A binder for this site faces an awkward chemical problem: the surface mixes greasy aromatic rings and leucines with charged side chains, on helices and the loops beside them. Covering the greasy parts shields them from water, but any charge buried along the way needs a partner.

The target is TOM1-like protein 9 from Dinophyceae: MTSRELDTLLAVALRSSTIEWAVNVQICDTIKDNQYLAPLAITRIDERLRHDKPSAVMLALSLLEMLVKNCGMVICRAINEGVAETLVGIVKKKESWRYGFGRNLHKSGLSEWLPHGVAIGEDKRQQWRQASQKVLEIMQLIVDAFLMHEGALRPIFSAYKQLRQEGYEFPRSSTGVAADLCLVNGAEDSPAYLAGASAAPAPNGAPPAPRRRRRRRPARVRRSRDGGSGAPGGRS

The starting design is a three-helix minibinder: MSLPTPEEARLGGDLFDRRMGGDNSPVSPEDERIYQKFYAALRRALRSWARERRAEGASDEEIAAFAEEMIEEIRRARQ

This is the structural model for those sequences.
Amino acid sequence: MTSRELDTLLAVALRSSTIEWAVNVQICDTIKDNQYLAPLAITRIDERLRHDKPSAVMLALSLLEMLVKNCGMVICRAINEGVAETLVGIVKKKESWRYGFGRNLHKSGLSEWLPHGVAIGEDKRQQWRQASQKVLEIMQLIVDAFLMHEGALRPIFSAYKQLRQEGYEFPRSSTGVAADLCLVNGAEDSPAYLAGASAAPAPNGAPPAPRRRRRRRPARVRRSRDGGSGAPGGRS
Amino acid sequence: MSLPTPEEARLGGDLFDRRMGGDNSPVSPEDERIYQKFYAALRRALRSWARERRAEGASDEEIAAFAEEMIEEIRRARQ
């Protein structure tokens, strides 16, 4: 019953022409309430990530990002080695291989055969570049939020380390977003970077940690107390 | 072998697209020469690109599948 309902929501979210924000929120809430369903969501996302259309890949990545931000470890544990390889492939194969393909055609005198925006591929390169950047953002988000849980998240941490060793440039950490993930998914699993005194504020301007006052917590991110768009109330 | 001129690349590409779509109608000897020049350039580009991908550890199956998809995407966009 709930599994069928979730699968229906996933089909809507992943097969739309645009991001279905309300449907994505419903998926997040369903998984929070039924954590055993996280693998189903990851399976459907992985199927869409393997499509060759960048728009389909971006919808899947947008849903994955929201699931990571709202469901945390429940979703991240479901990312197995196969899914991690799919993510690495988006970063390495789709953008780099397309660029190299167009470059070799150009060097062989075939620029006039290439449509303006296909293989040199300005629009396609931009779309795949966006997808690649989103993967790097999601990996950085997971690593920042769950640094002390590498053993439970081996596939993602291994993929992250692989891409860093190969010279891919990851975005800077976002302390505020990582703090929100800790608040949503159980304060007992605080990321290591929050152990310092400069913890990010909550997205709605509330102090981090729906808990507790006297604890030694990373606190006091004096920056970026941007309130307030949509952070869930403090739950695990 | 010399590179196609821009005109030869355009015309040879039109012939290539037709043949990949199943149109094997005979063409003039000049058009056949242009097609062969285009096709030789395409093979050089694919071999050079494939060499780069093998150096990165890609399998021949991955390389062929990606090249086929890229060529089909190019042909579709040229319609």
């Amino acid at each position: 019953m709930t599994s069928r309902e979730l699968d229906t929501l996933l089909a809507v979210a992943l097969r739309s022409s645009t991001i279905e924000w309300a449907v994505n929120v419903q998926i997040c809430d369903t998984i929070k309430d039924n954590q055993y369903l996280a693998p189903l969501a990851i399976t459907r996302i992985d199927e869409r990530l393997r499509h060759d259309k960048p728009s389909a890949v971006m919808l899947a990545l947008s849903l994955l990002e929201m699931l990571v931000k709202n469901c945390g470890m429940v979703i991240c544990r479901a990312i197995n080695e196969g899914v991690a390889e799919t993510l690495v492939g988006i970063v390495k194969k789709k953008e780099s291989w397309r660029y190299g393909f167009g470059r070799n055609l150009h060097k062989s005198g075939l620029s006039e055969w290439l449509p303006h925006g296909v293989a040199i591929g300005e629009d396609k390169r931009q779309q795949w570049r966006q997808a690649s950047q989103k993967v790097l953002e999601i990996m950085q988000l997971i690593v920042d939020a769950f640094l002390m849980h590498e053993g439970a998240l081996r596939p993602i941490f291994s993929a992250y380390k692989q891409l860093r060793q190969e010279g891919y440039e990851f975005p800077r950490s976002s302390t505020g977003v990582a703090a929100d993930l800790c608040l949503v998914n159980g304060a007992e699993d605080s990321p290591a970077y929050l152990a310092g005194a400069s913890a990010a504020p909550a997205p709605n301007g509330a102090p981090p940690a729906p808990r507790r006052r006297r604890r030694r917590r990373p606190a006091r991110v004096r920056r970026s107390r941007d309130g307030g768009s949509g952070a869930p109330g403090g739950r695990s | 072998m010399s590179l196609p001129t821009p005109e030869e690349a355009r015309l040879g590409g039109d012939l290539f697209d037709r043949r990949m779509g199943g149109d094997n109608s005979p063409v003039s000897p000049e058009d056949e020469r242009i097609y062969q020049k285009f096709y030789a350039a395409l093979r050089r580009a694919l071999r050079s690109w494939a060499r780069e991908r093998r150096a990165e550890g890609a399998s021949d199956e991955e390389i062929a599948a990606f090249a086929e998809e890229m060529i089909e995407e190019i042909r579709r966009a040229r319609q």

All structures and outcomes here come from computer prediction, so real binding may differ. Mutations are always in the binder, which has 79 residues, and any residue numbered higher belongs to the target.

What happens with A58R, in the loop after helix 2, and A77G, in helix 3?

Result: The design is superior to the start by the score. R58 keeps the alanine's contact with the target's W97, though it sits near the like charge of K93. G77 gives up packing on V118 and only grazes P115. Elsewhere, the binder's R53 gains a salt bridge to E95 and its E56 meets K93, which may outweigh those costs. Both mutations carry forward, making this the current lead.

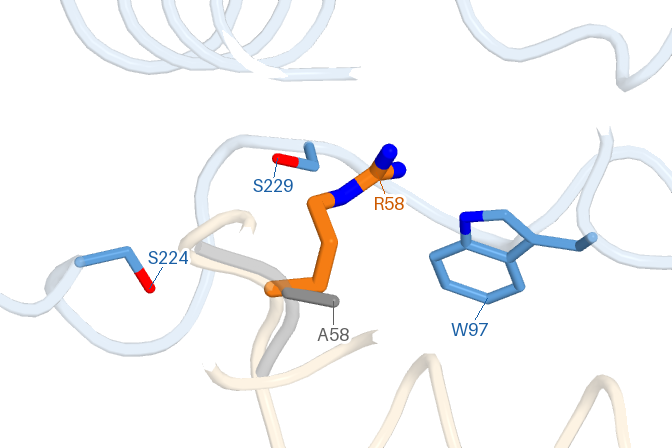
A58R near the target's W97, with the old binder overlaid on the new pose; close-ups show old side chains in gray, new ones in orange and target residues in blue. The close-ups each come from a single predicted structure, whose polar contacts are dashed; the discussion ignores those that don't recur across predictions.

How do P4S, near the N-terminus, and R53N, in helix 2, fare?

Result: They are predicted to be very harmful. N53 still touches the target's W97 but loses the salt bridge to E95, and S4 drops proline's faint contacts. The binder shifts, with L3 leaving S108 and A9 leaving L110. A polar amide may be a poor neighbor for the tryptophan ring, though either mutation could be responsible.

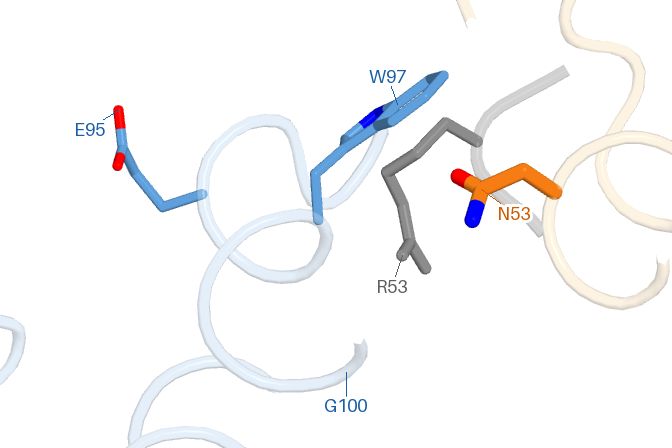
R53N with the target's E95, W97 and G100.

What about F38N in helix 2 with I63F in helix 3?

Result: By the score, this design is far inferior. F38 spans the target's L110 and W113, whereas asparagine hydrogen-bonds to W113 and abandons the leucine, as does the binder's L42. Position 63 only brushes W97 before and after. The new hydrogen bond probably cannot repay the lost hydrophobic cover.

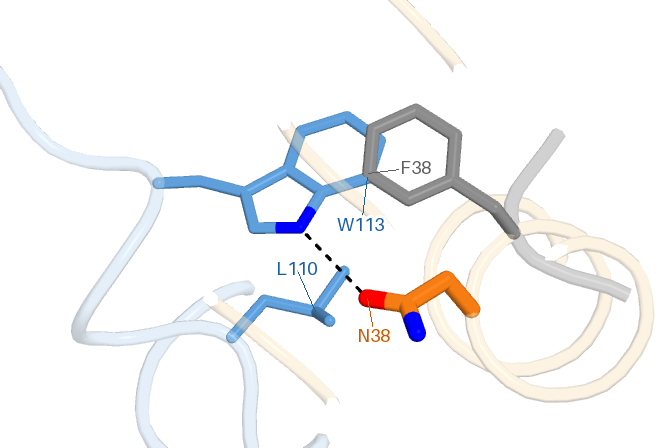
F38N beside the target's L110 and W113.

What comes of two alanines, S59A in the loop and M70A in helix 3?

Result: The predicted harm is large. Position 59 has no lasting target contact either way. M70 lies against the target's R98 and F101, but alanine reaches only F101, and the pose moves. Methionine's length is probably what lets it fill this space.

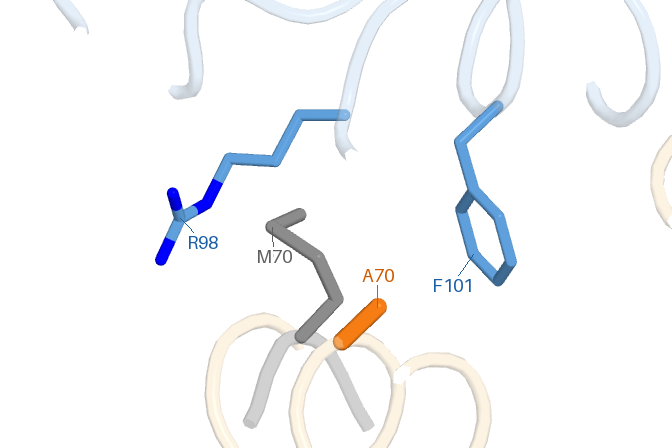
M70A with the target's R98 and F101.

How does R10M in helix 1 combine with F66V in helix 3?

Result: The current lead is far superior by the score. Methionine cannot form R10's salt bridge with the target's E112. Valine keeps F66's contact with W97 but no longer reaches R98, and the binder settles differently. Losing the broad ring may matter, though the two effects cannot be separated here.

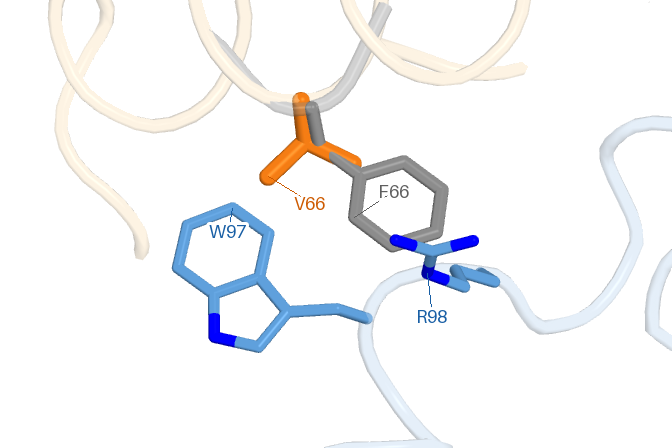
F66V near the target's W97 and R98, with the old binder overlaid on the new pose.

What follows from A9L in helix 1 and R53V in helix 2?

Result: The pair is predicted to be helpful. L9 offers the target's L110 a larger greasy partner, and V53 stays on W97 without the salt bridge to E95. In the shifted pose, the binder's A45 backbone hydrogen-bonds to S108 and E56 packs on W97, while R10's salt bridge to E112 disappears.

Better hydrophobic fit plausibly explains the gain, and neither lost salt bridge appears essential. Both mutations join the current lead, where R58 now reaches Y168 and the backbone of E166 and G167.

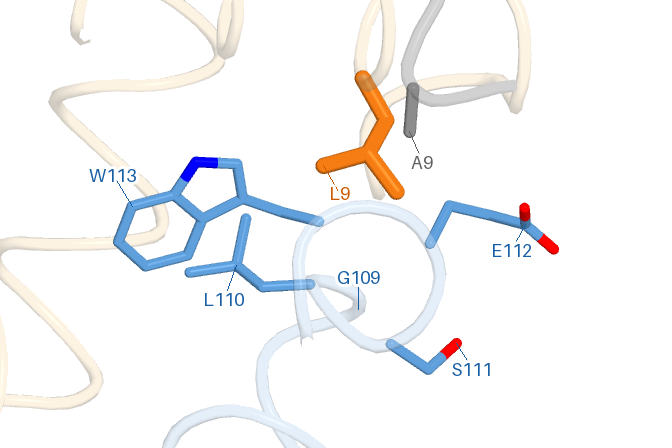
A9L beside the target's stretch from G109 to W113, including L110.

What does E56Y, in helix 2, do alongside F66V?

Result: This design is far inferior by the score. E56 hydrogen-bonds to the target's W97 and pairs with R129, while tyrosine finds no stable partner. V66 retains W97 but loses K94 and R98. The pose changes and R58 loses its backbone hydrogen bonds, suggesting that these neighboring contacts depend on one another.

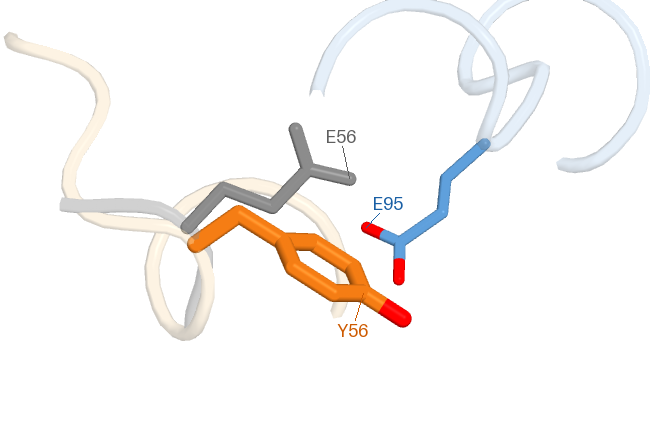
E56Y and the target's E95, with the old binder overlaid on the new pose.

How about I71M and G77L, both in helix 3?

Result: They are predicted to be harmless, leaving the design about level with the current lead. M71 keeps the target's F101 and adds W113, and L77 rests on P115, which glycine hardly reaches. However, the binder's A67 leaves F101 and I74 leaves L114, so gains and losses may cancel. Neither mutation is kept.

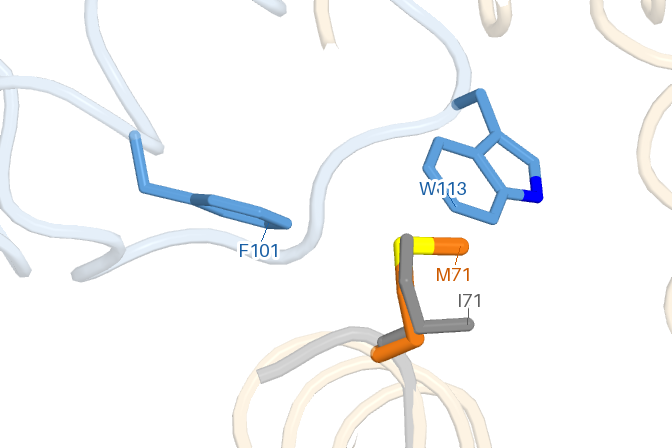
I71M with the target's F101 and W113.

Where do R58H in the loop and A67M in helix 3 take the design?

Result: The score puts it far below the current lead. Histidine only skims the target's K92 and K93, giving up arginine's packing on W97 and Y168 and its backbone hydrogen bonds. M67 loses alanine's contact with F101, and the binder's E56 and I63 come off W97. Histidine may lack the necessary reach, or methionine may crowd a small space.

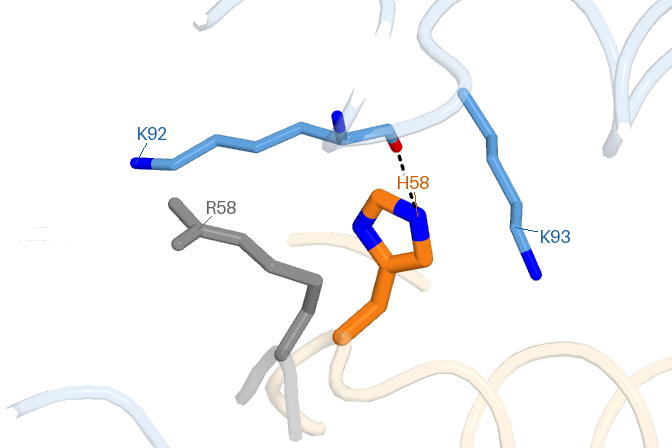
R58H near the target's K92 and K93, with the old binder overlaid on the new pose.

What is the effect of V53I in helix 2 and I74F in helix 3?

Result: The design is inferior by the score. I53 touches the target's W97 just as valine does. F74 keeps isoleucine's partners and adds L105 and V118, but the binder's A45 loses N104 and its hydrogen bond to S108, and E56 stops packing on W97. Added bulk in one place may loosen the fit in another.

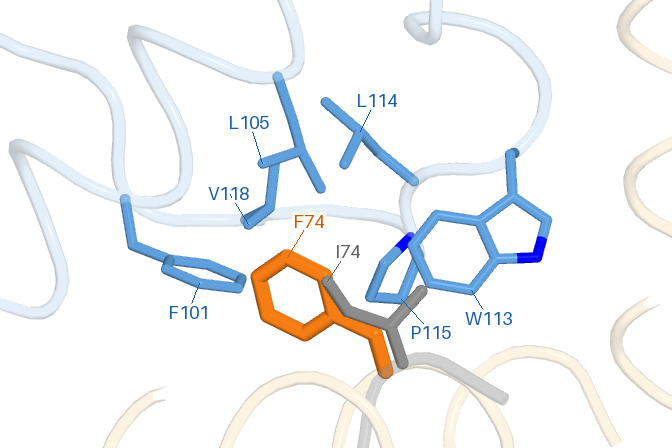
I74F among the target's F101, L105, W113, L114, P115 and V118.

What happens when L9F in helix 1 accompanies W49T in helix 2?

Result: The combination is predicted to be severely harmful, and no reliable bound arrangement emerges. In the current lead, L9 meets the target's L110, while W49 lies across W97, G100, F101 and N104 and hydrogen-bonds to the W97 backbone. Glycine leaves room for a broad ring, which threonine is probably too small to replace.

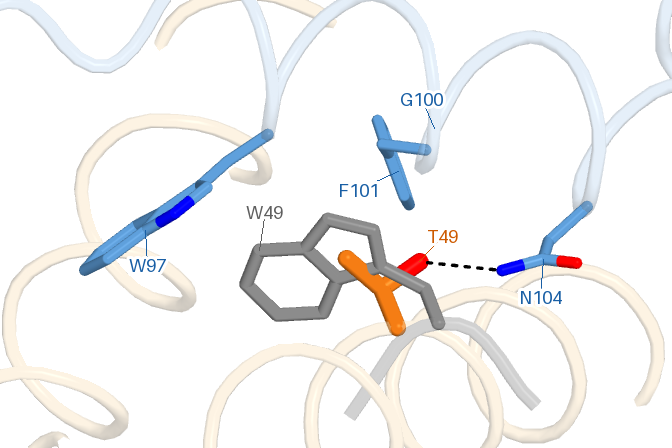
W49T with the target's W97, G100, F101 and N104.

How does the binder respond to F38I in helix 2 and R78Q near its C-terminus?

Result: It becomes far inferior by the score. Isoleucine is hydrophobic, yet like asparagine it touches the target's W113 and misses L110, so size and shape seem to count. Q78 stays against W113 without arginine's hydrogen bond to that residue's backbone. The binder's A67 and I71 also lose F101.

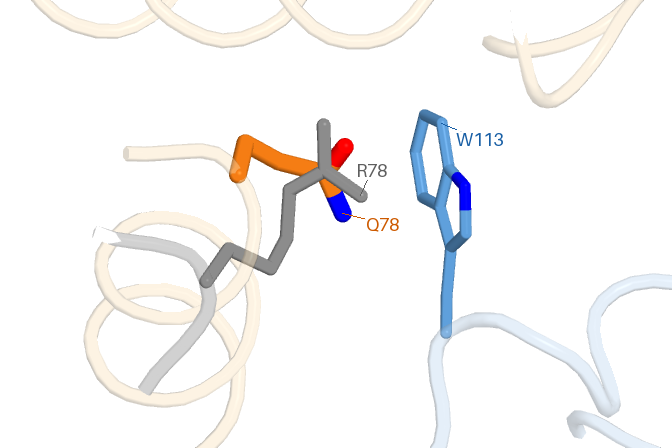
R78Q beside the target's W113, with the old binder overlaid on the new pose.

And L3N, near the N-terminus, with F38A?

Result: These mutations are predicted to do substantial harm. N3 picks up the target's G109, where leucine has no consistent contact. A38 keeps only W113, and the shifted binder again loses contacts with F101. Every replacement for F38 lets go of L110, pointing to the ring as a bridge, although each comes with another mutation.

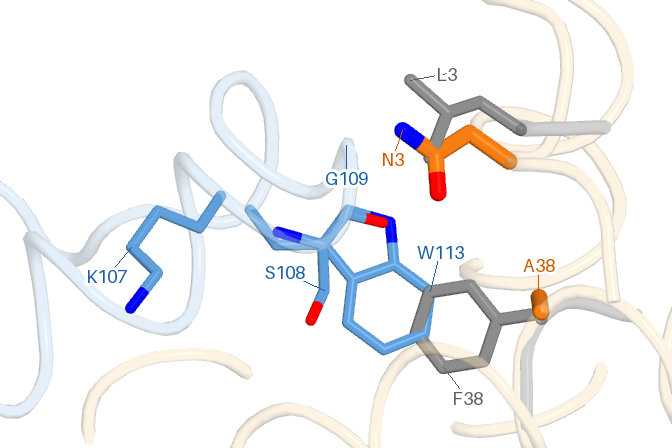
F38A and L3N near the target's K107, S108, G109 and W113, with the old binder overlaid on the new pose.

What do L3H and W49M bring?

Result: The design is far inferior by the score, and its placement on the target is uncertain. L3 has no regular contact to lose, so suspicion falls on position 49. Methionine is greasy, but lacks both tryptophan's flat face and the ring NH that can bond to the target's W97 backbone.

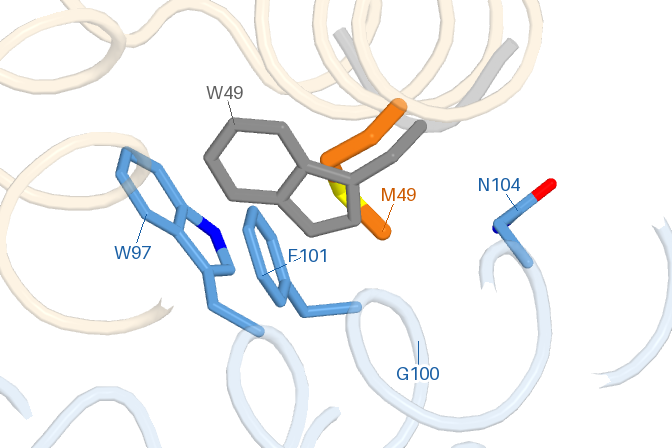
W49M with the target's W97, G100, F101 and N104, the variant overlaid on the earlier pose.

How do D17Y in helix 1 and A41S in helix 2 turn out?

Result: They are predicted to be strongly harmful. Y17 packs on the target's W113, which aspartate only grazes, but the binder's F16 loses that contact and the pose moves. S41 still meets L110, now bringing a hydroxyl to a greasy surface. Either competition between the rings or that polar group could be the cause.

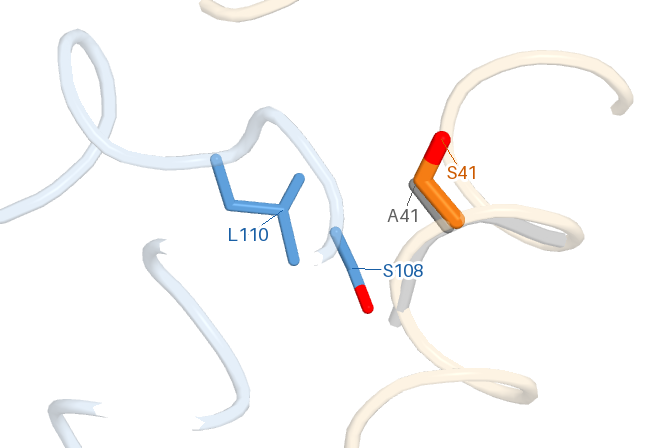
A41S near the target's S108 and L110, with the old binder overlaid on the new pose.

What comes of E62D and I74T, both in helix 3?

Result: By the score, the current lead is superior by a wide margin. The shorter D62 loses glutamate's salt bridge to the target's K94. Threonine holds only W113, whereas I74 also covers F101, L114 and P115. The binder shifts, plausibly because a small polar residue fills this hydrophobic patch poorly.

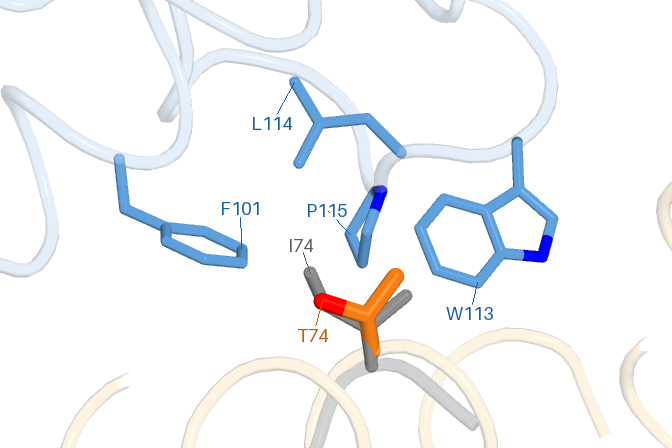
I74T with the target's F101, W113, L114 and P115, the old binder overlaid on the new pose.

What if E56R and M70R place arginines in helices 2 and 3?

Result: The change is predicted to be very harmful, leaving no trustworthy pose. In the current lead, E56 pairs with the target's R129, and M70 lies on R98 and F101. Each mutation would put a positive charge beside a target arginine, so repulsion is a reasonable explanation.

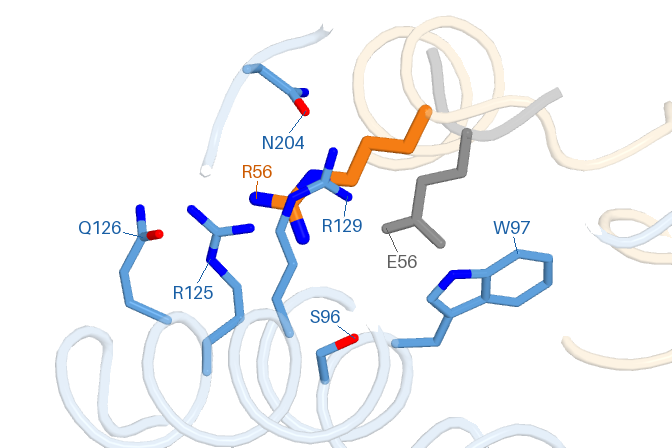
E56R near the target's W97, R125 and R129, with the variant overlaid on the earlier pose.

What about P4L, near the N-terminus, with L42K in helix 2?

Result: This design is far inferior by the score. L4 merely brushes the target's L110, where proline has no settled contact. Position 42 trades L110 for W113, and the binder moves, gaining a salt bridge from E52 to R125 but losing contacts with W97 and F101. Lysine's charge probably sits badly among these greasy residues.

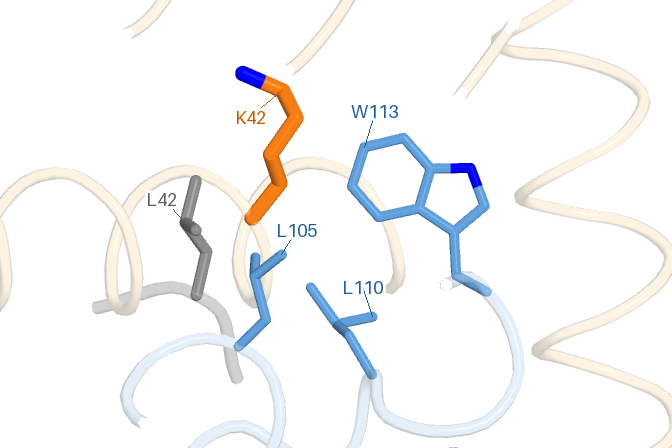
L42K among the target's L105, L110 and W113.

The best design overall carries A9L, R53V, A58R and A77G. It is far superior to the start by the score, with a confidently predicted interface.

Its sequence is: MSLPTPEELRLGGDLFDRRMGGDNSPVSPEDERIYQKFYAALRRALRSWAREVRAEGRSDEEIAAFAEEMIEEIRRGRQ

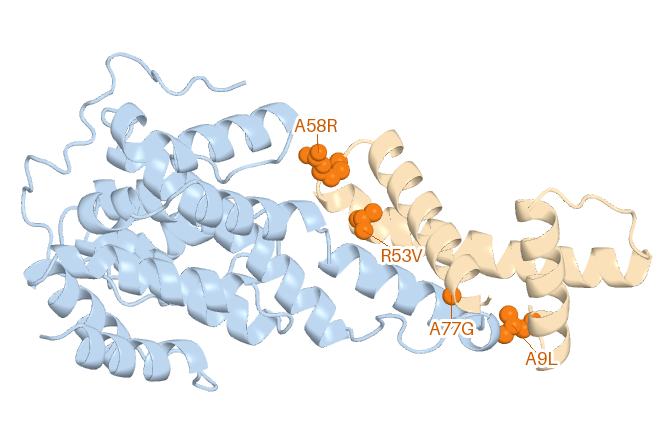
The final complex, with the target in pale blue, the binder in pale orange and side chains that differ from the start as orange spheres.

So what does this target want? Since mutations come in pairs, individual roles are inferred, but the predictions favor well-fitted hydrophobic cover over its W97, F101, L110 and W113. On the binder, that means tryptophan at 49, phenylalanine at 38 and 66, leucine at 9 and 42, valine at 53, methionine at 70 and isoleucine at 74, with small alanines at 41, 45 and 67.

Around that core, they favor polar groups with matching partners: the binder's E56 and E62 facing the target's R129 and K94, and its R58 and R78 reaching backbone groups. Positions 71 and 77 appear more tolerant. They disfavor shrinking the binder's central aromatics, putting polar groups into the greasy patches, setting positive charges against target arginines, and adding bulk that gains local contacts at the expense of the wider fit.